Scientist: A methionine followed by two glycines stands out in this mostly helical site. The target is a lysozyme inhibitor LprI-like N-terminal domain-containing protein from Pseudomonadota: MLLLLSGIAPAASFSCSSASSPDEKAICADRELSEKDVRMATTYDMLRKVVLMGGRGALQDEQTAWLQKRRECGKNTVCLSHLYDDRINTLDSQYQHIVASLNR

The starting binder is an antibody Fv: VH: QVQLVQSGAEVKKPGASVKVSCKASGYTFTDSFINWMRQAPGQGLEWMGWIDSENGITTYADKFQGRVTFTLDTSISTAYMELSRLRSDDTAVYYCARQDRKSGVNGAIDIWGQGTLVTVSS VL: DVVMTQSPLSLPVTLGQPASISCRSSQSVVNIFGLTQLHWYLQKPGQSPQLLIYEVSKRFSGVPDRFSGSGSGTDFTLKISRVEAEDVGVYYCMQEGIIPITFGQGTKLEIK

The predicted pose of the binder on its target:
């Protein structure tokens, strides 16, 4: 038996051993979704560190609302993929705007 | 119900340090930022900086960089501000104030401590 | 640093009359979420500041509806439709769009 299938286990930003909802299970079972989840979570965390005090609340609210939309996708991997792509693009744009503003 | 309670007034000599405490209650301390401001007698408000209660990351206003230190004790929901090398013009009321997303004001500073008078005199 | 300029600095008002306080920022205080990070605080005599208005025009919980905020760009206004004795104190505008956080000089409202 080859280890190729077991050696490509997805890794998400959240614990896959604790995944309980349909969306989380689908993300953990799909390598591409797991990689998008890690990228999204990493970008979010970096953005939190550079957002000004008044913006941090708005960023957290946006993330909470986005996670609720992700839950509504359920196990639908097409829904999940589009949702992650949109969120990553938004977070990347916000991060670049902040960095440009801080450099004046 | 939400409260920030600060330590009592201090009288210090020039060159000393002061450490003001700010104990939070009625909300999840680690979901907030604690800001520090001061107000000299008869003057306006001046921001000194903030500490993120989640991770301890601090931002200090340039004027206080190198003289002020913010710390936390999350086990007792308390923030601290220490100001060193005190001068007479550091005489002021020092305030802590929180920023908490659950307050419904989207990160605005909404609850202030009662203030701590620090008097620096020779 | 963003300079916040209030006008007037002293505001004597007759009870029951309107009051208006101007605040101007030296640059935009809009964040990347499109929120204008301009807030108003009241410091009553002997008390800590208390939040009145956040994000230009949003009234904090428990603040009477005679208080209103408005503005756009760099020009902001706090209005009190009918001043009451409990409104006495120093009013501050504050911005948190750009570090460092900065306050206006304060406007002292007094009953004449």

Colleague: All structures and outcomes here are computed predictions and may not reflect real binding. Numbering runs sequentially along each chain, and binder residues are marked VH or VL. The starting design has no reliable pose on the target, so its contacts are unknown.

Scientist: How would you describe the impact of VH p.Asn106Ser, in CDR-H3, on binding?

Colleague: Negative, by prediction. Serine is shorter and lacks the amide, but this candidate has no reliable pose either, so contacts cannot explain the decline.

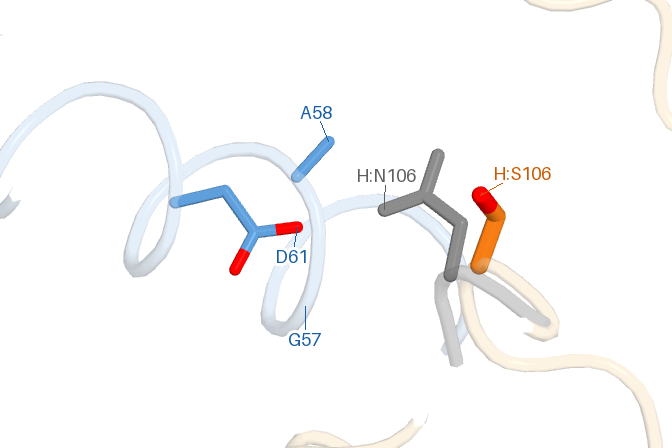
VH p.Asn106Ser, with the old side chain gray, the new one orange, and target Gly57, Ala58 and Asp61 blue. Throughout, dashed lines are the polar contacts of just the one model drawn; the discussion ignores those that don't recur across predictions.

Scientist: Does pairing VH p.Arg101Tyr in CDR-H3 with VL p.Gly97Trp in CDR-L3 make a better or a worse binder?

Colleague: Neither; predicted binding stays comparable. The candidate does settle into a pose, with VH Tyr101 hydrogen bonding to target Arg48 and resting against Met53, Arg56, Gly57 and Gln60. VL Trp97 meets target Ile98. These contacts bring no clear advantage, and neither change is kept.

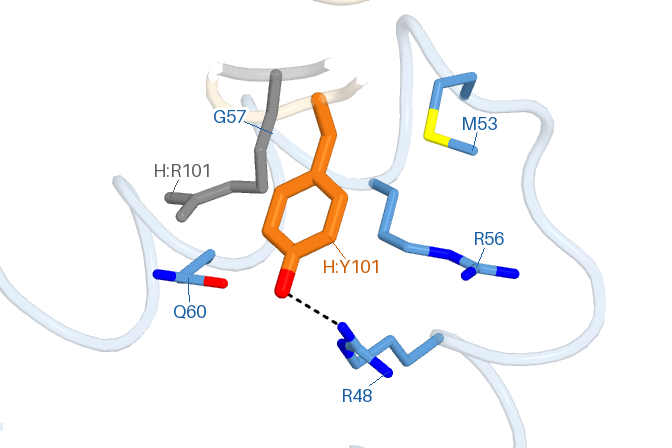
VH p.Arg101Tyr with target Arg48, Arg56 and Gln60, the old binder overlaid on the new pose.

Scientist: What's the verdict on VL p.Phe33Val, in CDR-L1?

Colleague: Unfavourable, with weaker binding predicted. Valine offers less hydrophobic surface than the ring, which may matter, though the pose is uncertain.

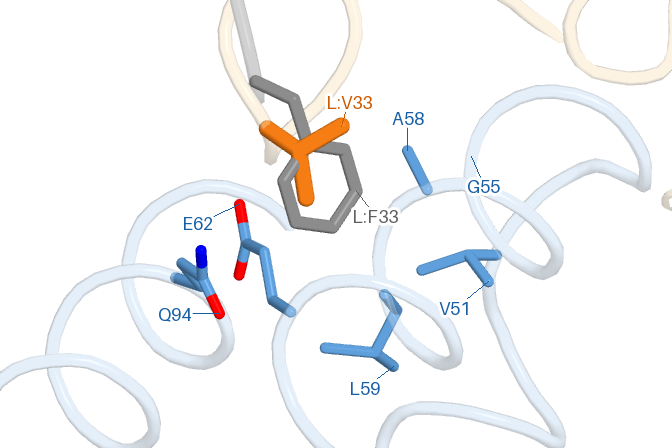
VL p.Phe33Val with target Val51, Ala58 and Leu59.

Scientist: Is VL p.Ile98Leu, in CDR-L3, likely to gain or lose affinity?

Colleague: Likely neither; affinity is expected to hold. The side chains differ only in branching, the pose stays unresolved, and the change is dropped.

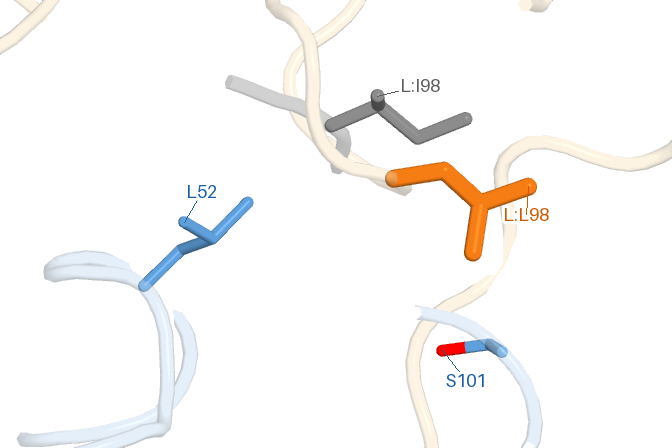
VL p.Ile98Leu with target Leu52 and Ser101.

Scientist: Is VL p.Ile32Ser, in CDR-L1, likely to harm binding?

Colleague: Yes, it is predicted to. A small polar residue may give up useful hydrophobic contact, but there is no dependable pose to confirm that.

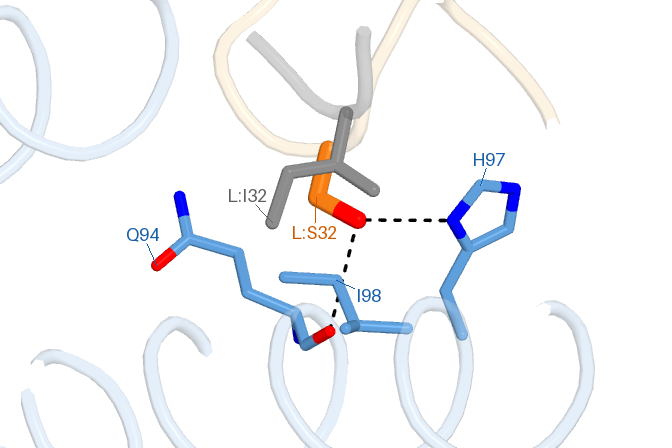
VL p.Ile32Ser with target Gln94, His97 and Ile98.

Scientist: How would you describe the impact of VL p.Leu35Phe, in the same loop?

Colleague: Negative, according to the prediction. The bulkier ring might fit poorly, although no trustworthy contacts show why. The starting design remains the current lead.

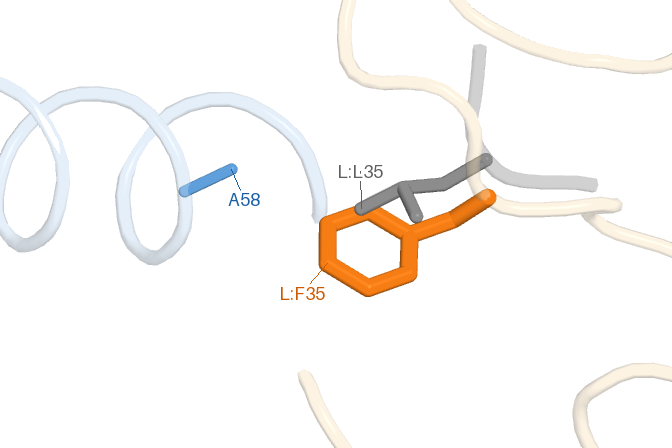
VL p.Leu35Phe with target Ala58.

Scientist: Does VH p.Asn55Tyr, in CDR-H2, make this a better or a worse binder?

Colleague: A far better binder, as modelled, and one with a well-defined pose. VH Tyr55 hydrogen bonds to target Arg48 and lies against Lys49. Tyrosine plausibly suits these long basic residues because its ring can cover their carbon chains while its hydroxyl reaches a polar tip. This becomes the current lead.

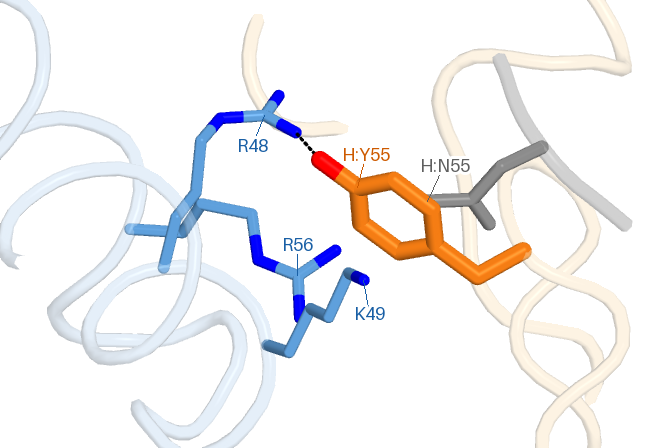
VH p.Asn55Tyr with target Arg48, Lys49 and Arg56.

Scientist: What's the verdict on VH p.Arg101Leu together with VL p.Phe33Ser?

Colleague: In the current lead, VH Arg101 touches target Arg56, Gly57 and Gln60, hydrogen bonds to Gln60, and sits near the like charge of Arg48. VL Phe33 covers target Gly55, Ala58, Leu59 and Glu62. The verdict is unfavourable, with far weaker predicted binding and no reliable pose. Losing the ring is a plausible cause, but the two effects cannot be separated.

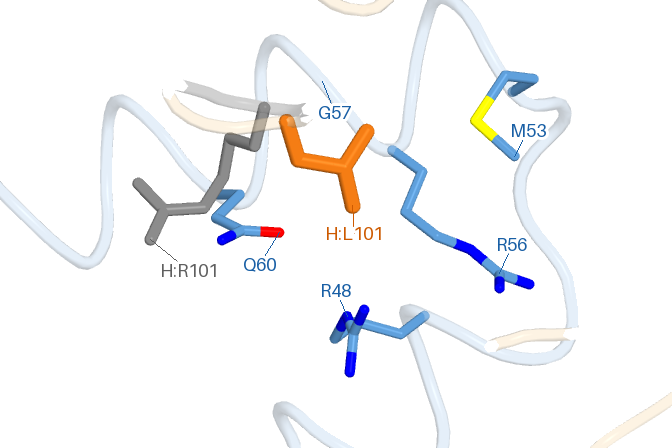
VH p.Arg101Leu with target Arg48, Arg56 and Gln60, the old binder overlaid on the new pose.

Scientist: Is the current lead likely to gain or lose affinity with VH p.Asn106Ser?

Colleague: Here VH Asn106 just grazes target Met53 and Gly54. The candidate is expected to lose a great deal of affinity, and its pose becomes uncertain. Such faint contacts do not explain that; perhaps the asparagine supports the shape of CDR-H3.

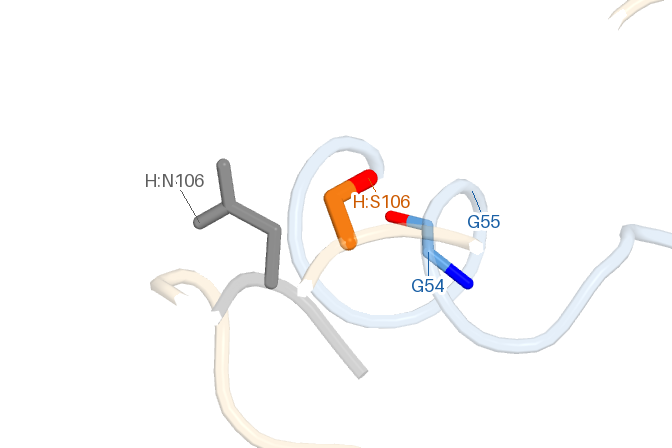
VH p.Asn106Ser with target Gly54 and Gly55.

Scientist: Is the neighbouring change, VH p.Gly107Asp, likely to be harmful?

Colleague: VH Gly107 also only brushes target Met53 and Gly54. Yes, the prediction is severe harm, with no dependable pose left. There may be no room for a charged side chain, or the loop may need glycine's flexibility.

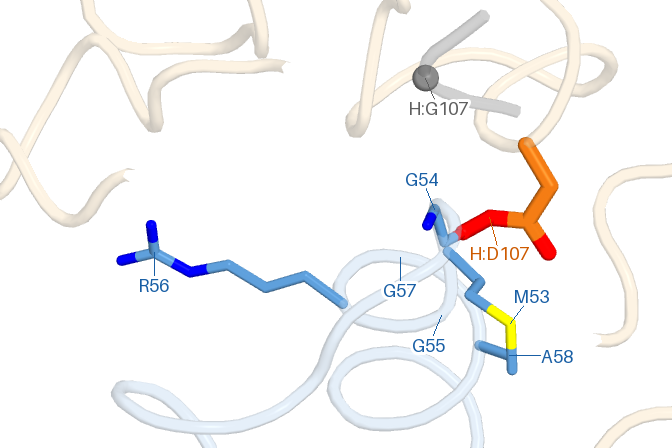
VH p.Gly107Asp with target Met53 through Ala58.

Scientist: How would you describe the impact of VH p.Tyr55Asp with VL p.Asn31Tyr?

Colleague: VH Tyr55 engages target Arg48 and Lys49, while VL Asn31, in CDR-L1, hydrogen bonds to the backbone of target Gly54. The predicted impact is strongly negative, and the pose is unresolved. Aspartate may be too short despite its complementary charge, or the new tyrosine may crowd the target backbone. Either could be responsible.

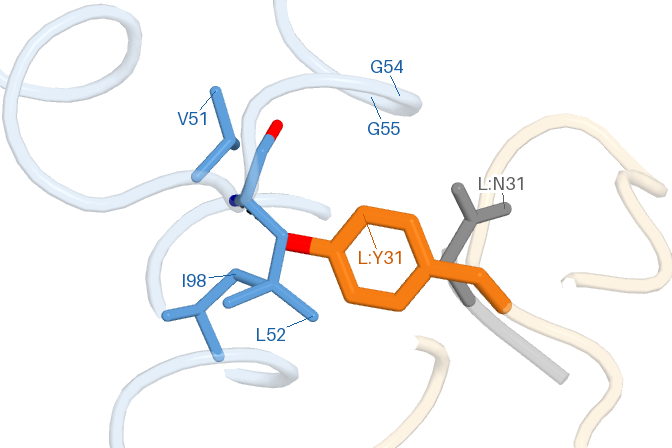
VL p.Asn31Tyr with target Leu52, Gly54 and Gly55.

Scientist: Does VH p.Asp52Lys, in CDR-H2, give a better or a worse binder?

Colleague: VH Asp52 forms a salt bridge with target Arg56. The result is a far worse binder, as computed, with no settled pose. Reversing the charge probably turns attraction into repulsion.

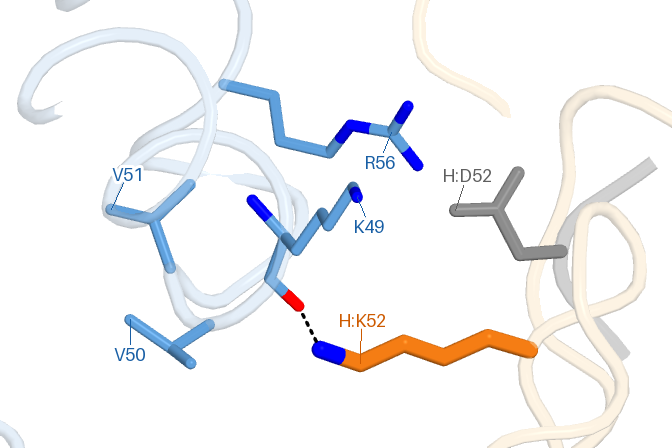
VH p.Asp52Lys with target Lys49 and Arg56.

Scientist: What's the verdict on VH p.Arg101Tyr alone in the current lead?

Colleague: VH Arg101 lies along target Arg56, Gly57 and Gln60, close to Arg48. The verdict is favourable: predicted binding improves. Tyrosine keeps that packing and the hydrogen bond to target Gln60, adds one to Arg48, and reaches Met53, although VL Ile32 loses target His97. Removing a positive charge near two arginines while still filling the space probably helps. This is now the current lead.

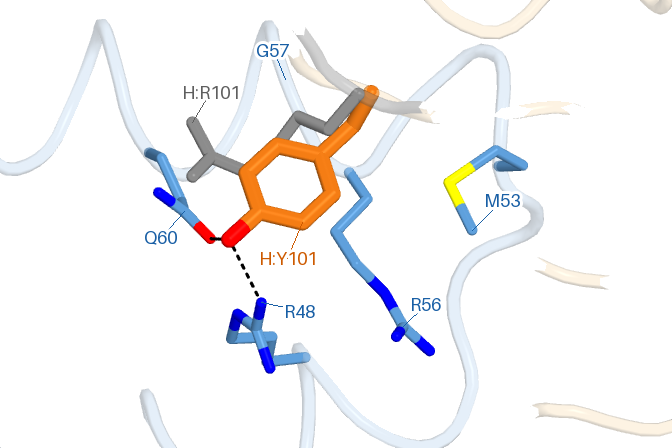
VH p.Arg101Tyr with target Arg48, Met53, Arg56 and Gln60.

Scientist: Is VH p.Gln99Asn with VL p.Gly97Val likely to gain or lose affinity?

Colleague: VH Gln99, in CDR-H3, rests on target Met53, and VL Gly97 skims Leu52. The candidate is predicted to gain affinity. Both new residues keep those contacts, while VH Asn35 and VH Trp50 now meet target Met53, and VH Tyr55 reaches Arg56. VH Tyr101 loses target Met53 and Gln60, retaining only Arg56. The interface may reseat around the methionine, though neither change can take sole credit. Both enter the current lead.

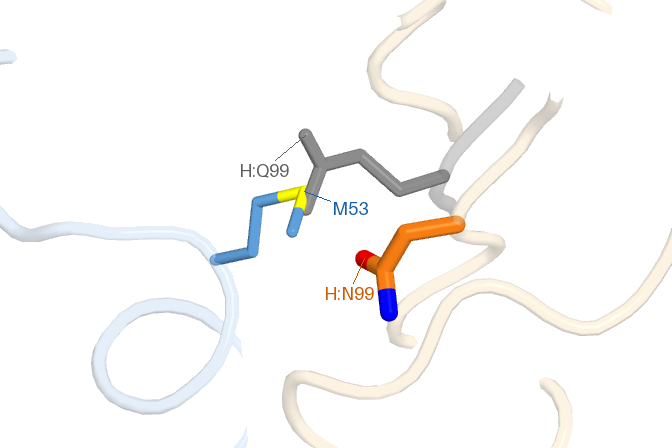
VH p.Gln99Asn with target Met53.

Scientist: Is VH p.Tyr101Trp likely to harm binding?

Colleague: VH Tyr101 leans on target Arg56. No, the change is predicted to be neutral. Tryptophan touches target Arg48, Arg56 and Gln60, while VH Tyr55 adds packing against Arg48 and VL Ile32 regains His97. Either ring seems adequate, and more contact need not mean improvement. Tyrosine stays.

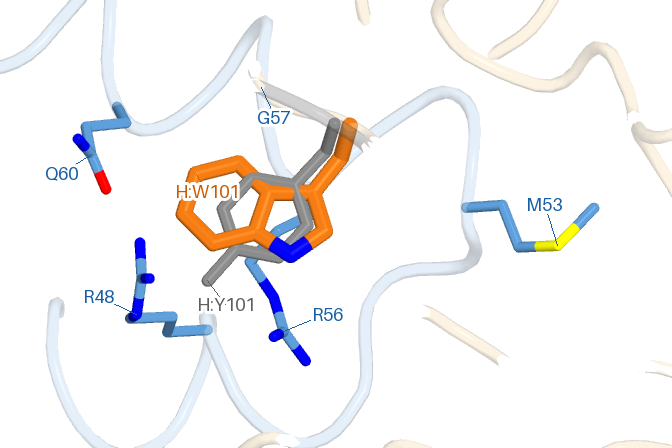
VH p.Tyr101Trp with target Arg48, Arg56 and Gln60.

Scientist: How would you describe the impact of VH p.Phe33Arg with VH p.Tyr55Phe?

Colleague: VH Phe33, in CDR-H1, sits against target Met53 and Arg56. VH Tyr55 hydrogen bonds to target Arg48 and touches Lys49 and Arg56. The predicted impact is negative. VH Arg33 keeps target Met53 and hydrogen bonds to the Val51 backbone, but brings positive charge near Arg56. VH Phe55 touches all three basic residues without the hydrogen bond. Repulsion, the missing hydroxyl or both may outweigh new contacts from VH Ile109, VL Ile32 and VL Gln37 to target Met53, His97 and Gly54, respectively.

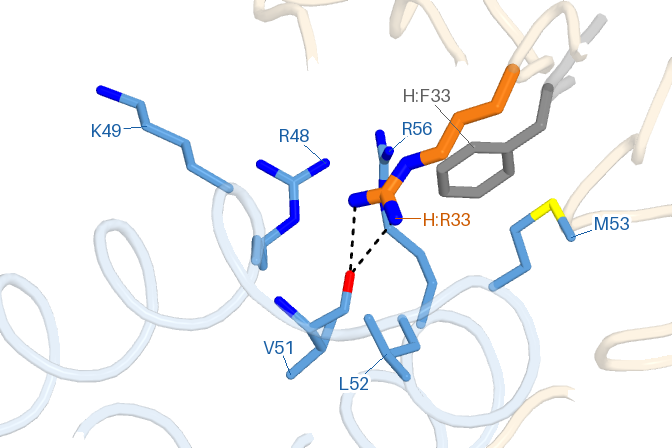
VH p.Phe33Arg with target Val51, Met53 and Arg56.

Scientist: Does VL p.Phe33Leu make a better or a worse binder?

Colleague: VL Phe33 now spans target Val51, Gly55, Ala58, Leu59, Glu62 and Gln94. The prediction is a worse binder. Leucine retains only Gly55, Ala58 and Leu59; VH Ile57 also loses target Lys49, and VL Glu96 loses Leu52. This broad patch seems to prefer a ring, consistent with the valine and serine candidates.

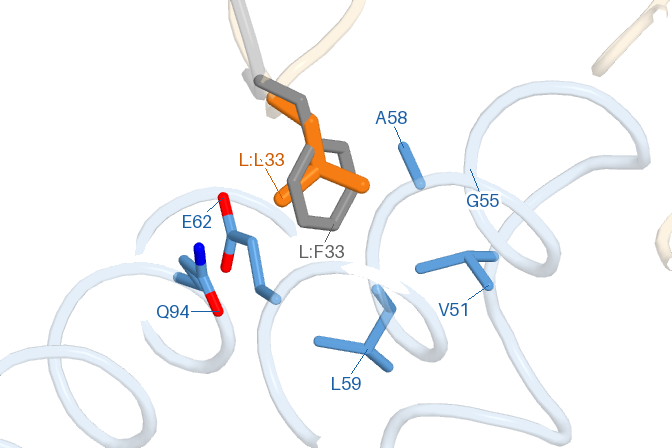
VL p.Phe33Leu with target Val51, Ala58, Leu59 and Gln94.

Scientist: Which design comes out best overall?

Colleague: The one carrying VH p.Asn55Tyr, VH p.Gln99Asn, VH p.Arg101Tyr and VL p.Gly97Val. Its interface is confidently modelled, and it is predicted to bind far better than the start: VH: QVQLVQSGAEVKKPGASVKVSCKASGYTFTDSFINWMRQAPGQGLEWMGWIDSEYGITTYADKFQGRVTFTLDTSISTAYMELSRLRSDDTAVYYCARNDYKSGVNGAIDIWGQGTLVTVSS VL: DVVMTQSPLSLPVTLGQPASISCRSSQSVVNIFGLTQLHWYLQKPGQSPQLLIYEVSKRFSGVPDRFSGSGSGTDFTLKISRVEAEDVGVYYCMQEVIIPITFGQGTKLEIK

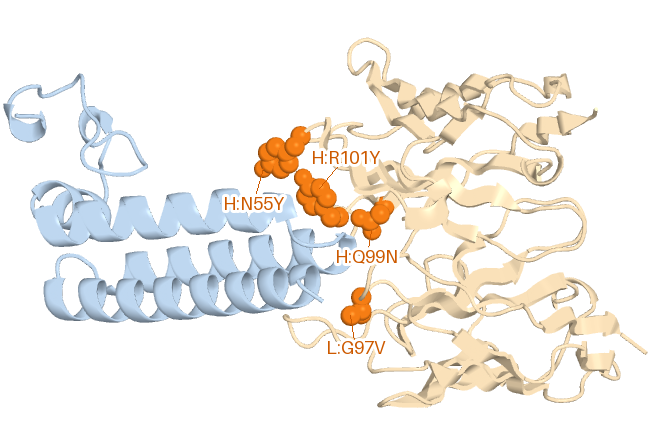
The whole final complex, target pale blue and binder pale orange, with side chains that differ from the start as orange spheres.

Scientist: So what does this target want from a binder?

Colleague: Around target Arg48, Lys49 and Arg56, the predictions favour acids and aromatic rings. VH Asp52 and VH Glu54 supply salt bridges, VH Tyr55 offers packing and a hydrogen bond, and VH position 101 takes tyrosine or tryptophan.

They also favour enclosing target Met53 with VH Phe33, Asn35, Trp50 and Asn99, the last supported only in combination with VL Val97. VL Glu96 hydrogen bonds to the backbone of target Met53 and Gly54, and VL Ile99 covers Leu52. Alongside, they favour the broad ring of VL Phe33 over target Ala58 and Leu59, and hydrophobic VL Ile32 against target Gln94 and Ile98.

The predictions argue for keeping VH Asn106 and VH Gly107 despite their scant contact, and for avoiding a ring at VL position 35, smaller side chains at VL positions 32 and 33, and positive charge near the target's arginines.